# Reading a Helical Interface: Eighteen Edits to a Minibinder

The target is a KilA-N domain-containing protein from bacteria. The site is built mostly from helices, and its chemistry is mixed. Leucines, valines and isoleucines offer greasy patches, but serines, asparagines and glutamines sit among them, with charged residues nearby. A binder must cover the greasy patches without leaving the polar groups unsatisfied. The structures and binding effects described here are all computed estimates, and none has been tested in the laboratory.

Target sequence: MVYADEADLLNVALFGLTAKEWRQNNPDKSGNLRDYATLEQLVVLSNMESINALLIKQGLPQSDRLVQLNRVAITQMKSLVENKNIKQLK

Starting binder, 82 residues: MYTKEDLLDLIKNHKKHIKVVKKRDPELYDQMIEFLDAIEKLAKNEKATLKDLEKFKKKYPDLVKVFSTMYNIFYQILKANQ

The two are predicted to dock like this:
């Protein structure tokens, strides 16, 4: 599967949905998928965006980048959940 | 294996992408920027050692977990230079 939008690659890696799939499930909600993301999910997403840029530079095809980004998402969400929430990083 | 240039690019891009946090939690955003500025300064120091990076981790133990990929890349670069 090839995603035309790098944002959807990251949406699938973290949330399991494309923007279109989210809209289909939420036809009456204003805003977009990321507007409803938690703070922890936004932090992980920002990490994934930066890592994706590095993987593109390394020449990885989208399918390989999806696998690695999903692994990053799982690992980092687990770390943030085990620390209860991100505000306790102080 | 990643280069020092790759690490510096990752840090620079990360500063751009965390701006989404600023509206939701400006205090956390400031802490994340402080971390990114500090690790960038250490990455630009050509004399930085694994001991320096381990000391950095002790100063920012929770943020290293948040930015673990960046930390691990830096660690591997310094380990290869030993």
């Amino acid at each position: 599967m090839v995603y035309a939008d790098e944002a959807d690659l990251l949406n699938v890696a973290l949330f399991g949905l494309t923007a279109k799939e989210w809209r289909q499930n939420n036809p009456d909600k204003s805003g977009n998928l990321r507007d409803y993301a938690t703070l922890e999910q936004l932090v992980v997403l920002s990490n994934m965006e930066s890592i994706n840029a590095l993987l593109i530079k390394q020449g990885l095809p989208q399918s390989d980048r999806l696998v690695q980004l999903n692994r990053v998402a799982i690992t980092q969400m687990k770390s943030l959940v085990e620390n209860k929430n991100i505000k306790q990083l102080k | 294996m990643y280069t020092k240039e790759d690490l510096l690019d990752l840090i620079k891009n990360h500063k751009k992408h965390i701006k989404v946090v600023k509206k939701r939690d400006p205090e956390l955003y400031d802490q994340m920027i402080e971390f990114l500025d500090a690790i960038e300064k250490l990455a630009k120091n050509e004399k930085a050692t694994l001991k320096d990076l381990e000391k950095f981790k002790k100063k920012y133990p929770d943020l290293v977990k948040v930015f673990s990929t960046m930390y691990n890349i830096f660690y591997q670069i310094l380990k290869a230079n030993q």

In the starting model, the binder's helix 1 supplied most of the contacts. Near its beginning, D6 and D9 formed salt bridges with the target's K57. In its middle, L10, N13, H14 and H17 met the stretch from S46 to I51. Near its end, R24 hydrogen-bonded to the target's backbone at R34, D35 and A37. Y2, in the loop before the helix, lay against L54 and Q58, while helices 2, 4 and 5 added smaller contacts. This design was the first current lead.

## Step 1: V21A

This edit shortened a side chain late in helix 1. Predicted affinity was far lower, so the starting design stayed the current lead. V21 had only grazed the target's L39 and V43, yet with alanine the model no longer placed the binder reliably. Alanine offers less greasy surface than valine, which may have mattered beside these two residues.

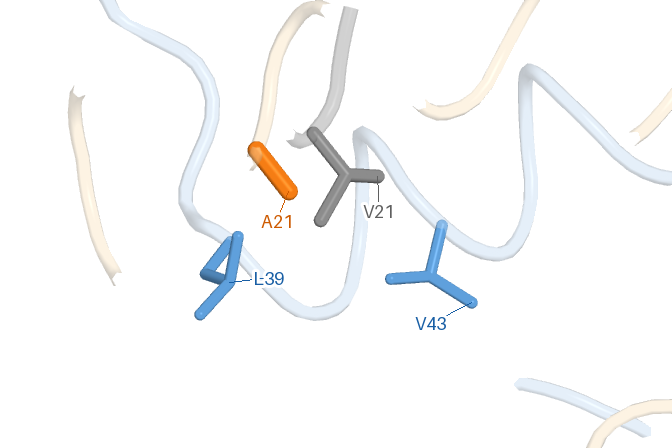
Close-up of V21A, with the old side chain in gray, the new one in orange and the target's L39 and V43 in blue. Dashes in these pictures mark polar contacts in a single prediction; some don't hold up in repeat predictions, and the text doesn't count them.

## Step 2: R24Y and L63M

One edit fell near the end of helix 1, the other in helix 4. The pair ranked far lower, and the current lead did not change. R24 had hydrogen-bonded to the backbone of the target's R34, D35 and A37 while lying against L42; L63 had only brushed L89. No dependable placement remained to show what replaced those contacts. Losing arginine's charged, hydrogen-bonding group is a plausible cause, but the two edits were not separated.

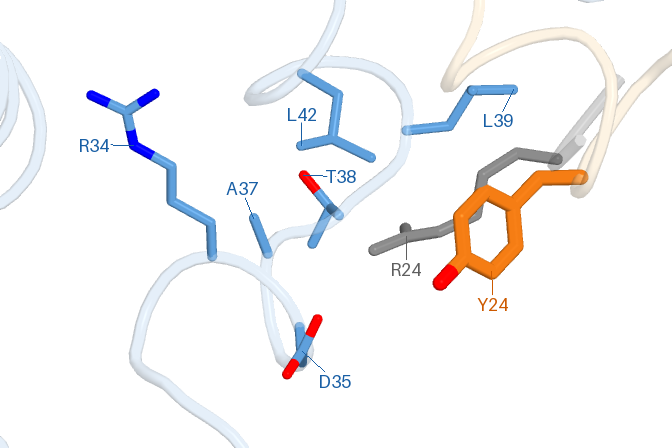
Close-up of R24Y beside the target's R34, D35, A37, T38, L39 and L42.

## Step 3: L10I and H17M

Both edits sat on helix 1. Together they underperformed badly in silico, leaving the current lead in place. L10 had rested on the target's S50 and I51. H17 had touched S46, E49 and S50 and hydrogen-bonded to E49. The variant's position on the target became uncertain. Methionine is a poor substitute for histidine's polar ring, which may have hurt near E49, though L10I could equally be to blame.

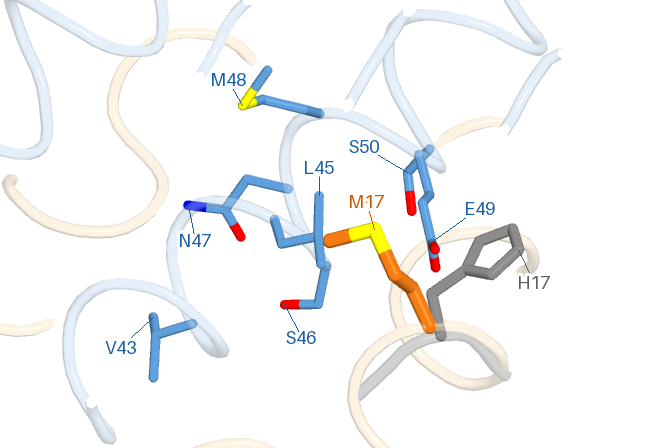
Close-up of H17M, laid onto the earlier design's pose, near the target's S46, N47, E49 and S50.

## Step 4: Y2K and M32W

These edits changed the first loop and helix 2. Predicted affinity was far lower, and the current lead held. Y2 had covered the target's L54 and Q58, and M32 had sat against V43. Neither contact could be traced in the variant, whose placement was unreliable. Lysine brings a charge in place of an aromatic ring next to greasy L54, a likely handicap, but the larger M32W change may have contributed.

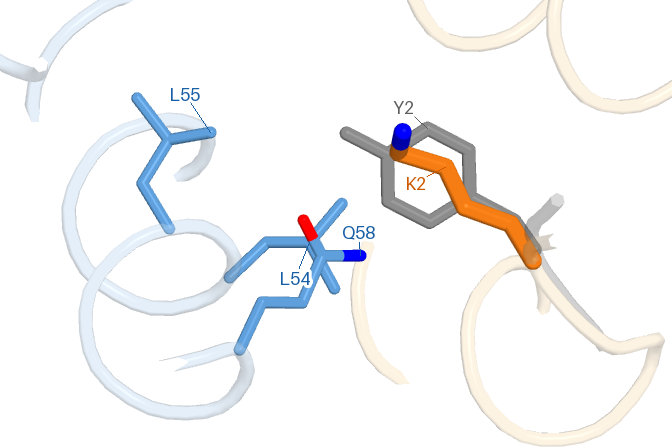
Close-up of Y2K beside the target's L54, L55 and Q58.

## Step 5: Y2F and R24V

The loop tyrosine lost its hydroxyl, and the helix 1 arginine became a small greasy residue. The pair ranked lower, so it was not carried forward. F2 still lay against the target's L54 and Q58. V24 touched L39 and L42 but made none of R24's hydrogen bonds to the backbone of R34, D35 and A37. Those lost bonds probably outweighed the added greasy contact, including a new one from V20 to L42.

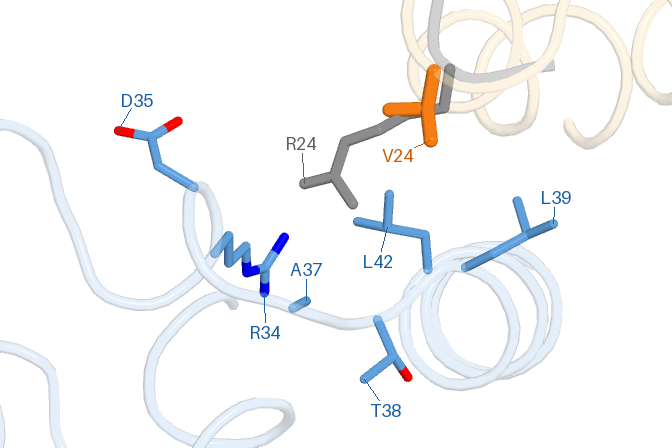
Close-up of R24V beside the target's R34, D35, A37, L39 and L42.

## Step 6: D6E and R24I

Both edits were on helix 1, one near each end. Predicted affinity was far lower, and the starting design remained the current lead. D6 had touched the target's L54, bridged to K57 and hydrogen-bonded to Q58; R24 had its backbone hydrogen bonds. The model could not settle on how the variant bound. Glutamate keeps aspartate's charge, whereas isoleucine discards arginine's, so R24I is the likelier problem, though this pair cannot prove it.

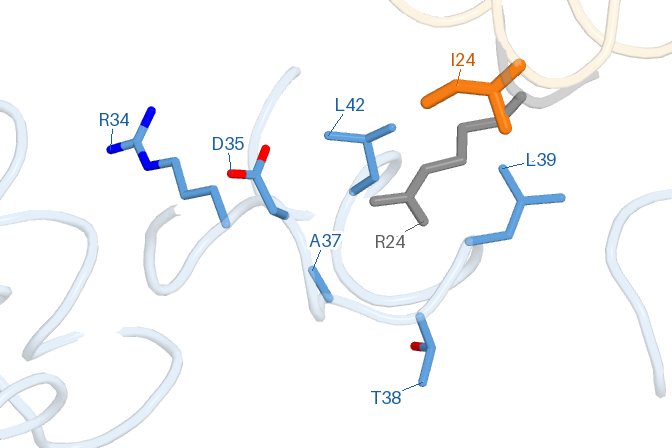
Close-up of R24I beside the target's R34, D35, A37, L39 and L42.

## Step 7: V20P

This single edit placed a proline late in helix 1. It ranked higher and became the current lead. Residue 20 only skimmed the target's L42 before and after. Elsewhere, Y2 gained a hydrogen bond to Q58, L10 reached L54 and H14 hydrogen-bonded to S46, while D6 lost L54 and H14 lost its backbone hydrogen bond to S50. These mixed shifts do not clearly explain the gain.

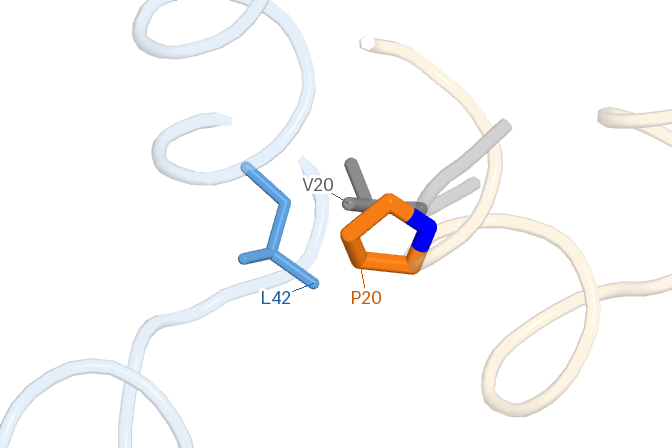
Close-up of V20P beside the target's L42.

## Step 8: D62S

Here a charged residue at the start of helix 4 became a small polar one. Predicted affinity was essentially unchanged, and V20P remained the current lead. Both D62 and S62 lay against the target's L89, and V66 picked up a contact with L80. The negative charge apparently did little at this spot, consistent with a neighbor that is greasy rather than charged.

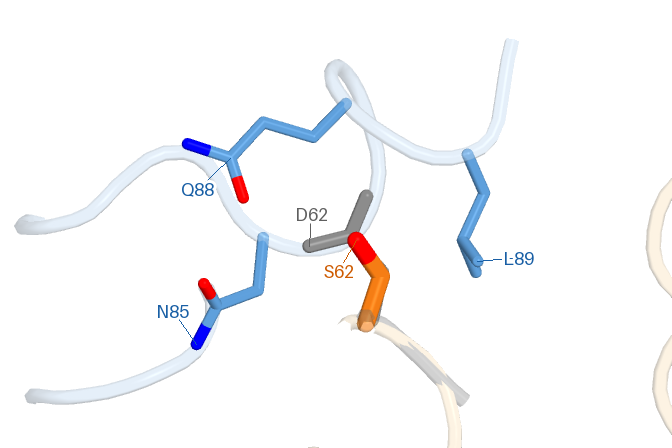
Close-up of D62S beside the target's N85, Q88 and L89.

## Step 9: I73A

This edit trimmed a greasy residue on helix 5. The variant ranked far lower and was set aside. I73 had only lightly met the target's L54, and A73 had no lasting contact. Y2 also lost its contacts with Q58, and L10 lost L54, despite gains by D6, H14 and H17. Alanine's smaller size may have left the area around L54 less well covered.

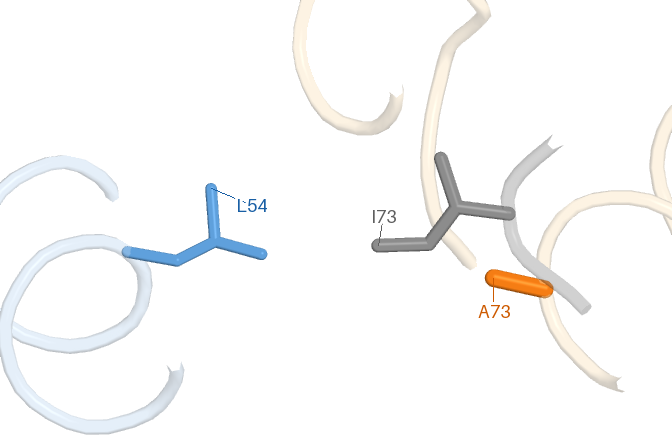
Close-up of I73A beside the target's L54.

## Step 10: H14K and P26K

One edit sat mid-helix 1, the other at the start of helix 2. Together they were predicted to bind far more weakly, so the current lead stood. H14 had touched and hydrogen-bonded to the target's S46, N47 and S50, while P26 had no lasting contact. The variant had no trustworthy placement. Lysine's long, charged chain may suit this polar patch less well than histidine's ring, but P26K was not tested alone.

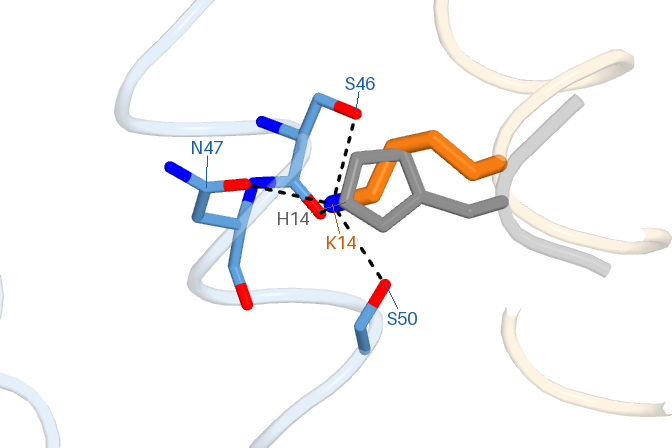
Close-up of H14K beside the target's S46, N47 and S50.

## Step 11: Y2E and L10I

This pair altered the loop and the first part of helix 1. It underperformed the current lead by a wide margin in silico and was dropped. Y2 had covered L54 and Q58 on the target, with a hydrogen bond to Q58; L10 had rested on S50 and L54. The model gave no reliable view of the new contacts. Glutamate lacks tyrosine's greasy ring, a possible cost near L54, but L10I clouds the reading.

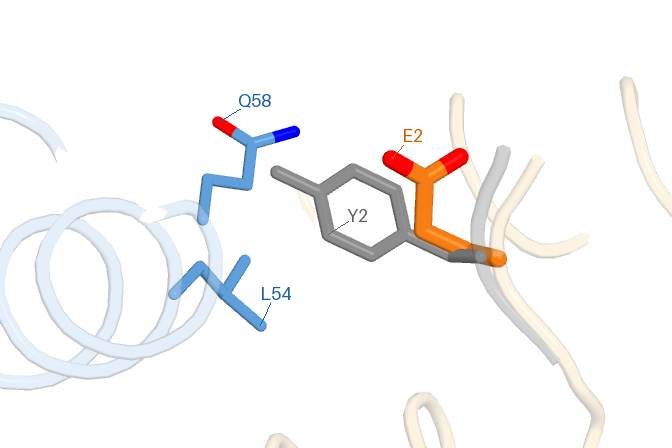
Close-up of Y2E, laid onto the earlier design's pose, beside the target's L54 and Q58.

## Step 12: L28I and T69Y

These edits reshaped a greasy side chain on helix 2 and enlarged a small one on helix 5. Predicted affinity was higher, and the pair joined V20P in the current lead. I28 kept the target's L89 but lost L39. T69 had touched only I51, whereas Y69 also reached N47 and S50 and hydrogen-bonded to S50. Tyrosine's larger, partly polar ring plausibly helped, though the pair shares the credit.

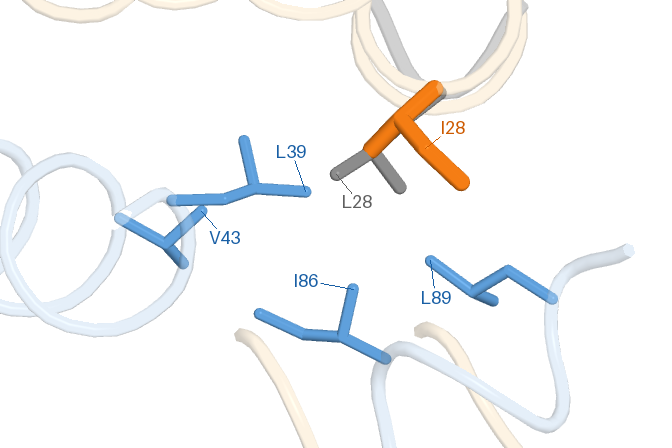
Close-up of L28I beside the target's L39, V43, I86 and L89.

## Step 13: L10F

This edit put an aromatic ring on helix 1. It ranked about level with the current lead, which was kept. L10 had lain against the target's S50 and L54; F10 added I51. D9 regained its salt bridge with K57, but H17 lost its hydrogen bond to E49 and P20 lost L42. The extra greasy contact may simply have been offset by losses elsewhere.

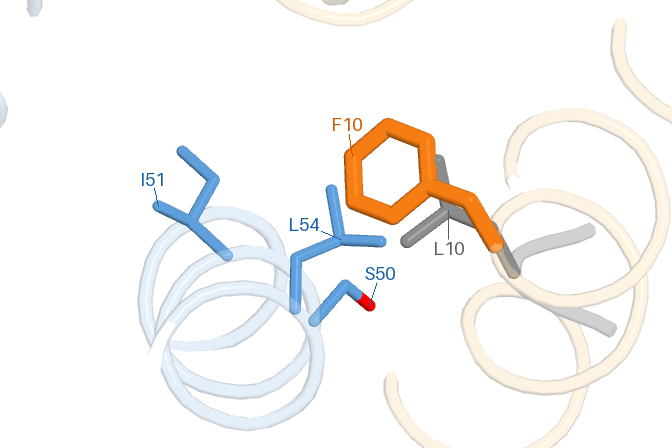
Close-up of L10F beside the target's S50, I51 and L54.

## Step 14: Y2E and R24W

The loop and the end of helix 1 changed together. Predicted affinity barely moved, and the current lead carried on. E2 kept the hydrogen bond to the target's Q58 but lost the packing there and on L54. W24 stayed against L39 and L42 and kept one hydrogen bond, to A37's backbone. Unlike valine at this position, tryptophan combines a large greasy surface with a polar group, which may explain why it was tolerated.

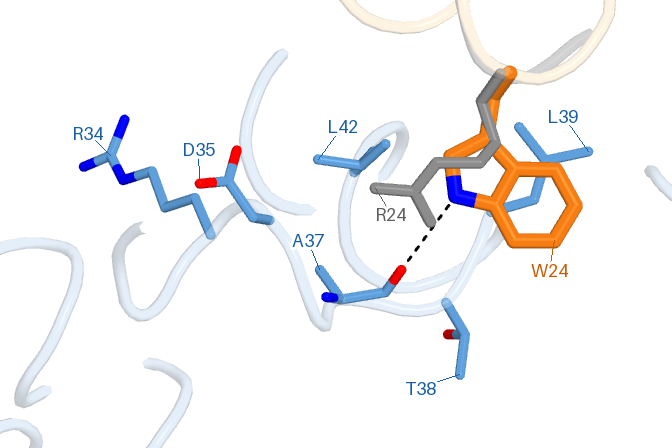
Close-up of R24W beside the target's R34, D35, A37, L39 and L42.

## Step 15: D6G and V66I

One edit removed a side chain from helix 1; the other enlarged one on helix 4. The pair performed on par in silico and was not carried forward. G6 lost the salt bridge with the target's K57, and Y2 lost L54 and Q58. I66 kept its backbone hydrogen bond to N47 and its contact with L80, and added L89. Isoleucine's extra greasy surface may have compensated for the lost charge.

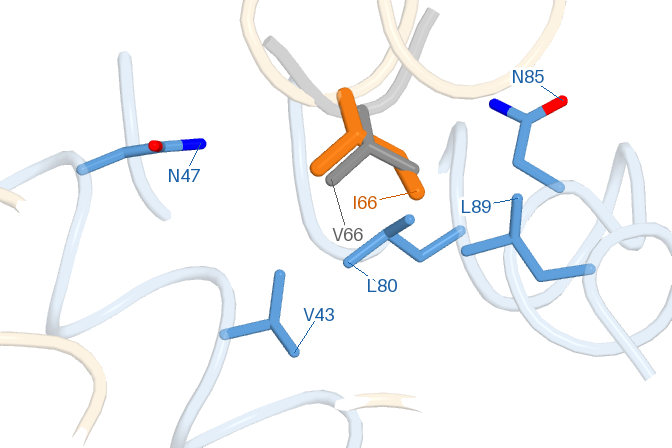
Close-up of V66I beside the target's V43, N47, L80, N85 and L89.

## Step 16: I18K and K65Q

These edits placed a charge on helix 1 and removed one from helix 4. The pair ranked higher and became part of the current lead. I18 had merely skimmed the target's S46, while K18 lay against it and hydrogen-bonded to S46 and N47. Q65 kept K65's contact with N85. A polar chain plausibly suits this polar patch better than isoleucine, but K65Q may also have contributed.

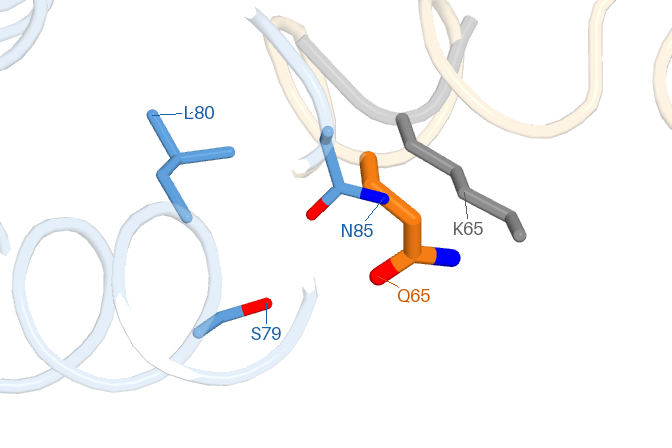
Close-up of K65Q beside the target's S79, L80 and N85.

## Step 17: H14A and D25S

Both residues followed the same direction, toward smaller side chains, on helix 1 and in the loop after it. The pair ranked lower, and the current lead was unchanged. A14 kept its backbone hydrogen bond to the target's S50 but lost the side-chain contacts with N47 and S50. S25 still touched L39. Alanine's small size therefore looks like the likelier cost, although N13 and I28 also lost contacts.

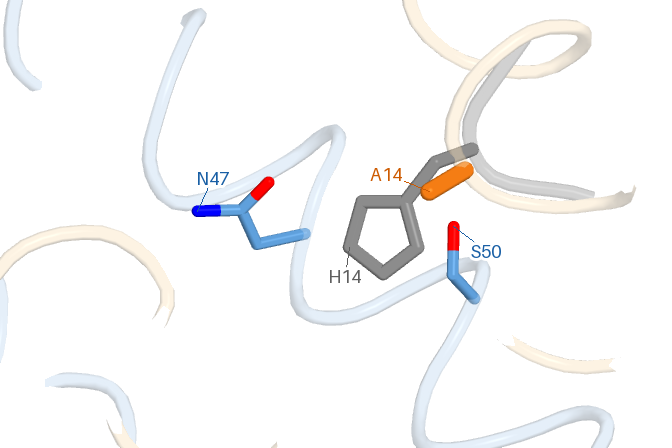
Close-up of H14A beside the target's N47 and S50.

## Step 18: P20K

This edit replaced the helix 1 proline with lysine. Predicted affinity was lower, so the current lead kept P20. Both residues only skimmed the target's L42. D25 gained a salt bridge with K87, but R24 lost its hydrogen bond to R34's backbone and Q31 lost one to L89's. Those polar losses may have contributed, although residue 20's own contact explains nothing.

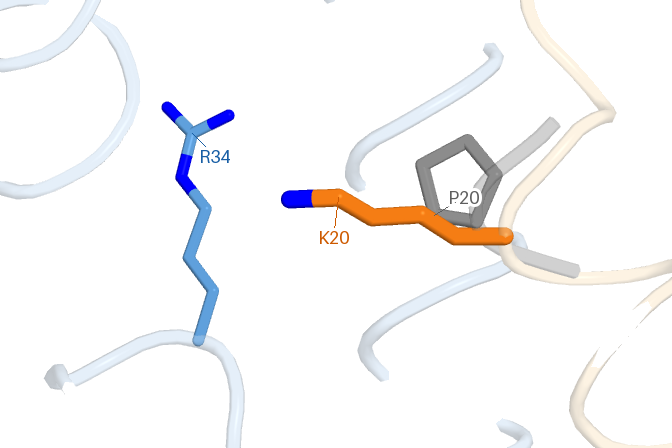
Close-up of P20K beside the target's R34.

## The best design

The best design was the lead from step 16, combining V20P, L28I, T69Y, I18K and K65Q. Its predicted affinity was far higher than the starting design's. In its final model, Y69 lay against the target's I51 and V72, without the earlier hydrogen bond to S50.

Final binder: MYTKEDLLDLIKNHKKHKKPVKKRDPEIYDQMIEFLDAIEKLAKNEKATLKDLEKFKKKYPDLVQVFSYMYNIFYQILKANQ

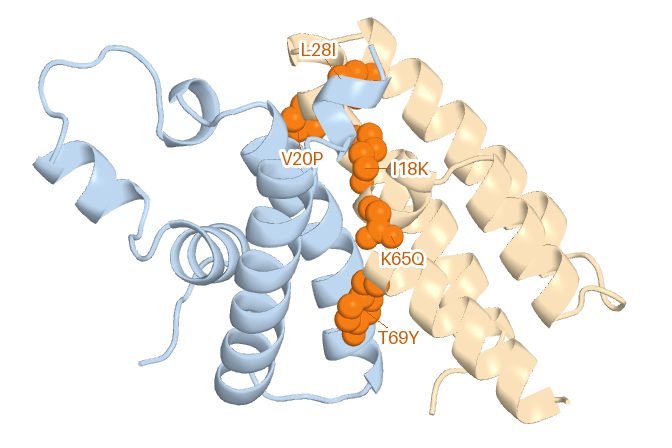
The whole final complex, with the target in pale blue, the binder in pale orange and the side chains that differ from the start as orange spheres.

## What this target wants from a binder

The predictions favor a helix 1 that alternates greasy and polar contacts. At position 10, leucine and phenylalanine both served against S50 and L54, while isoleucine appeared only in pairs that fell far behind. Position 14 favored histidine beside N47 and S50; lysine and alanine each came in weaker pairs. Position 18 seems to want a polar, reaching side chain for S46 and N47, though lysine's benefit there was shared with Q65.

At position 24, the predictions favor a side chain that can both cover L39 and L42 and hydrogen-bond to the nearby backbone. Arginine did this, and tryptophan was tolerated in its pair. Tyrosine, valine and isoleucine all came in weaker pairs. Position 20 favored proline over valine and lysine, for reasons the contacts leave unclear.

Small contacts deserve respect: trimming V21 or I73 to alanine was costly even though each barely met the target. I28 and Y69 are worth keeping together, since their separate effects are unknown. Other positions looked more forgiving. D62 accepted serine, and D6 could be lost alongside V66I. Position 2 is unsettled, because glutamate sat in one pair that failed badly and another that held level.

The main things to avoid are shrinking greasy side chains at the helix 1 and helix 5 contacts, and giving up polar partners at positions 14 and 24 without replacing what they do.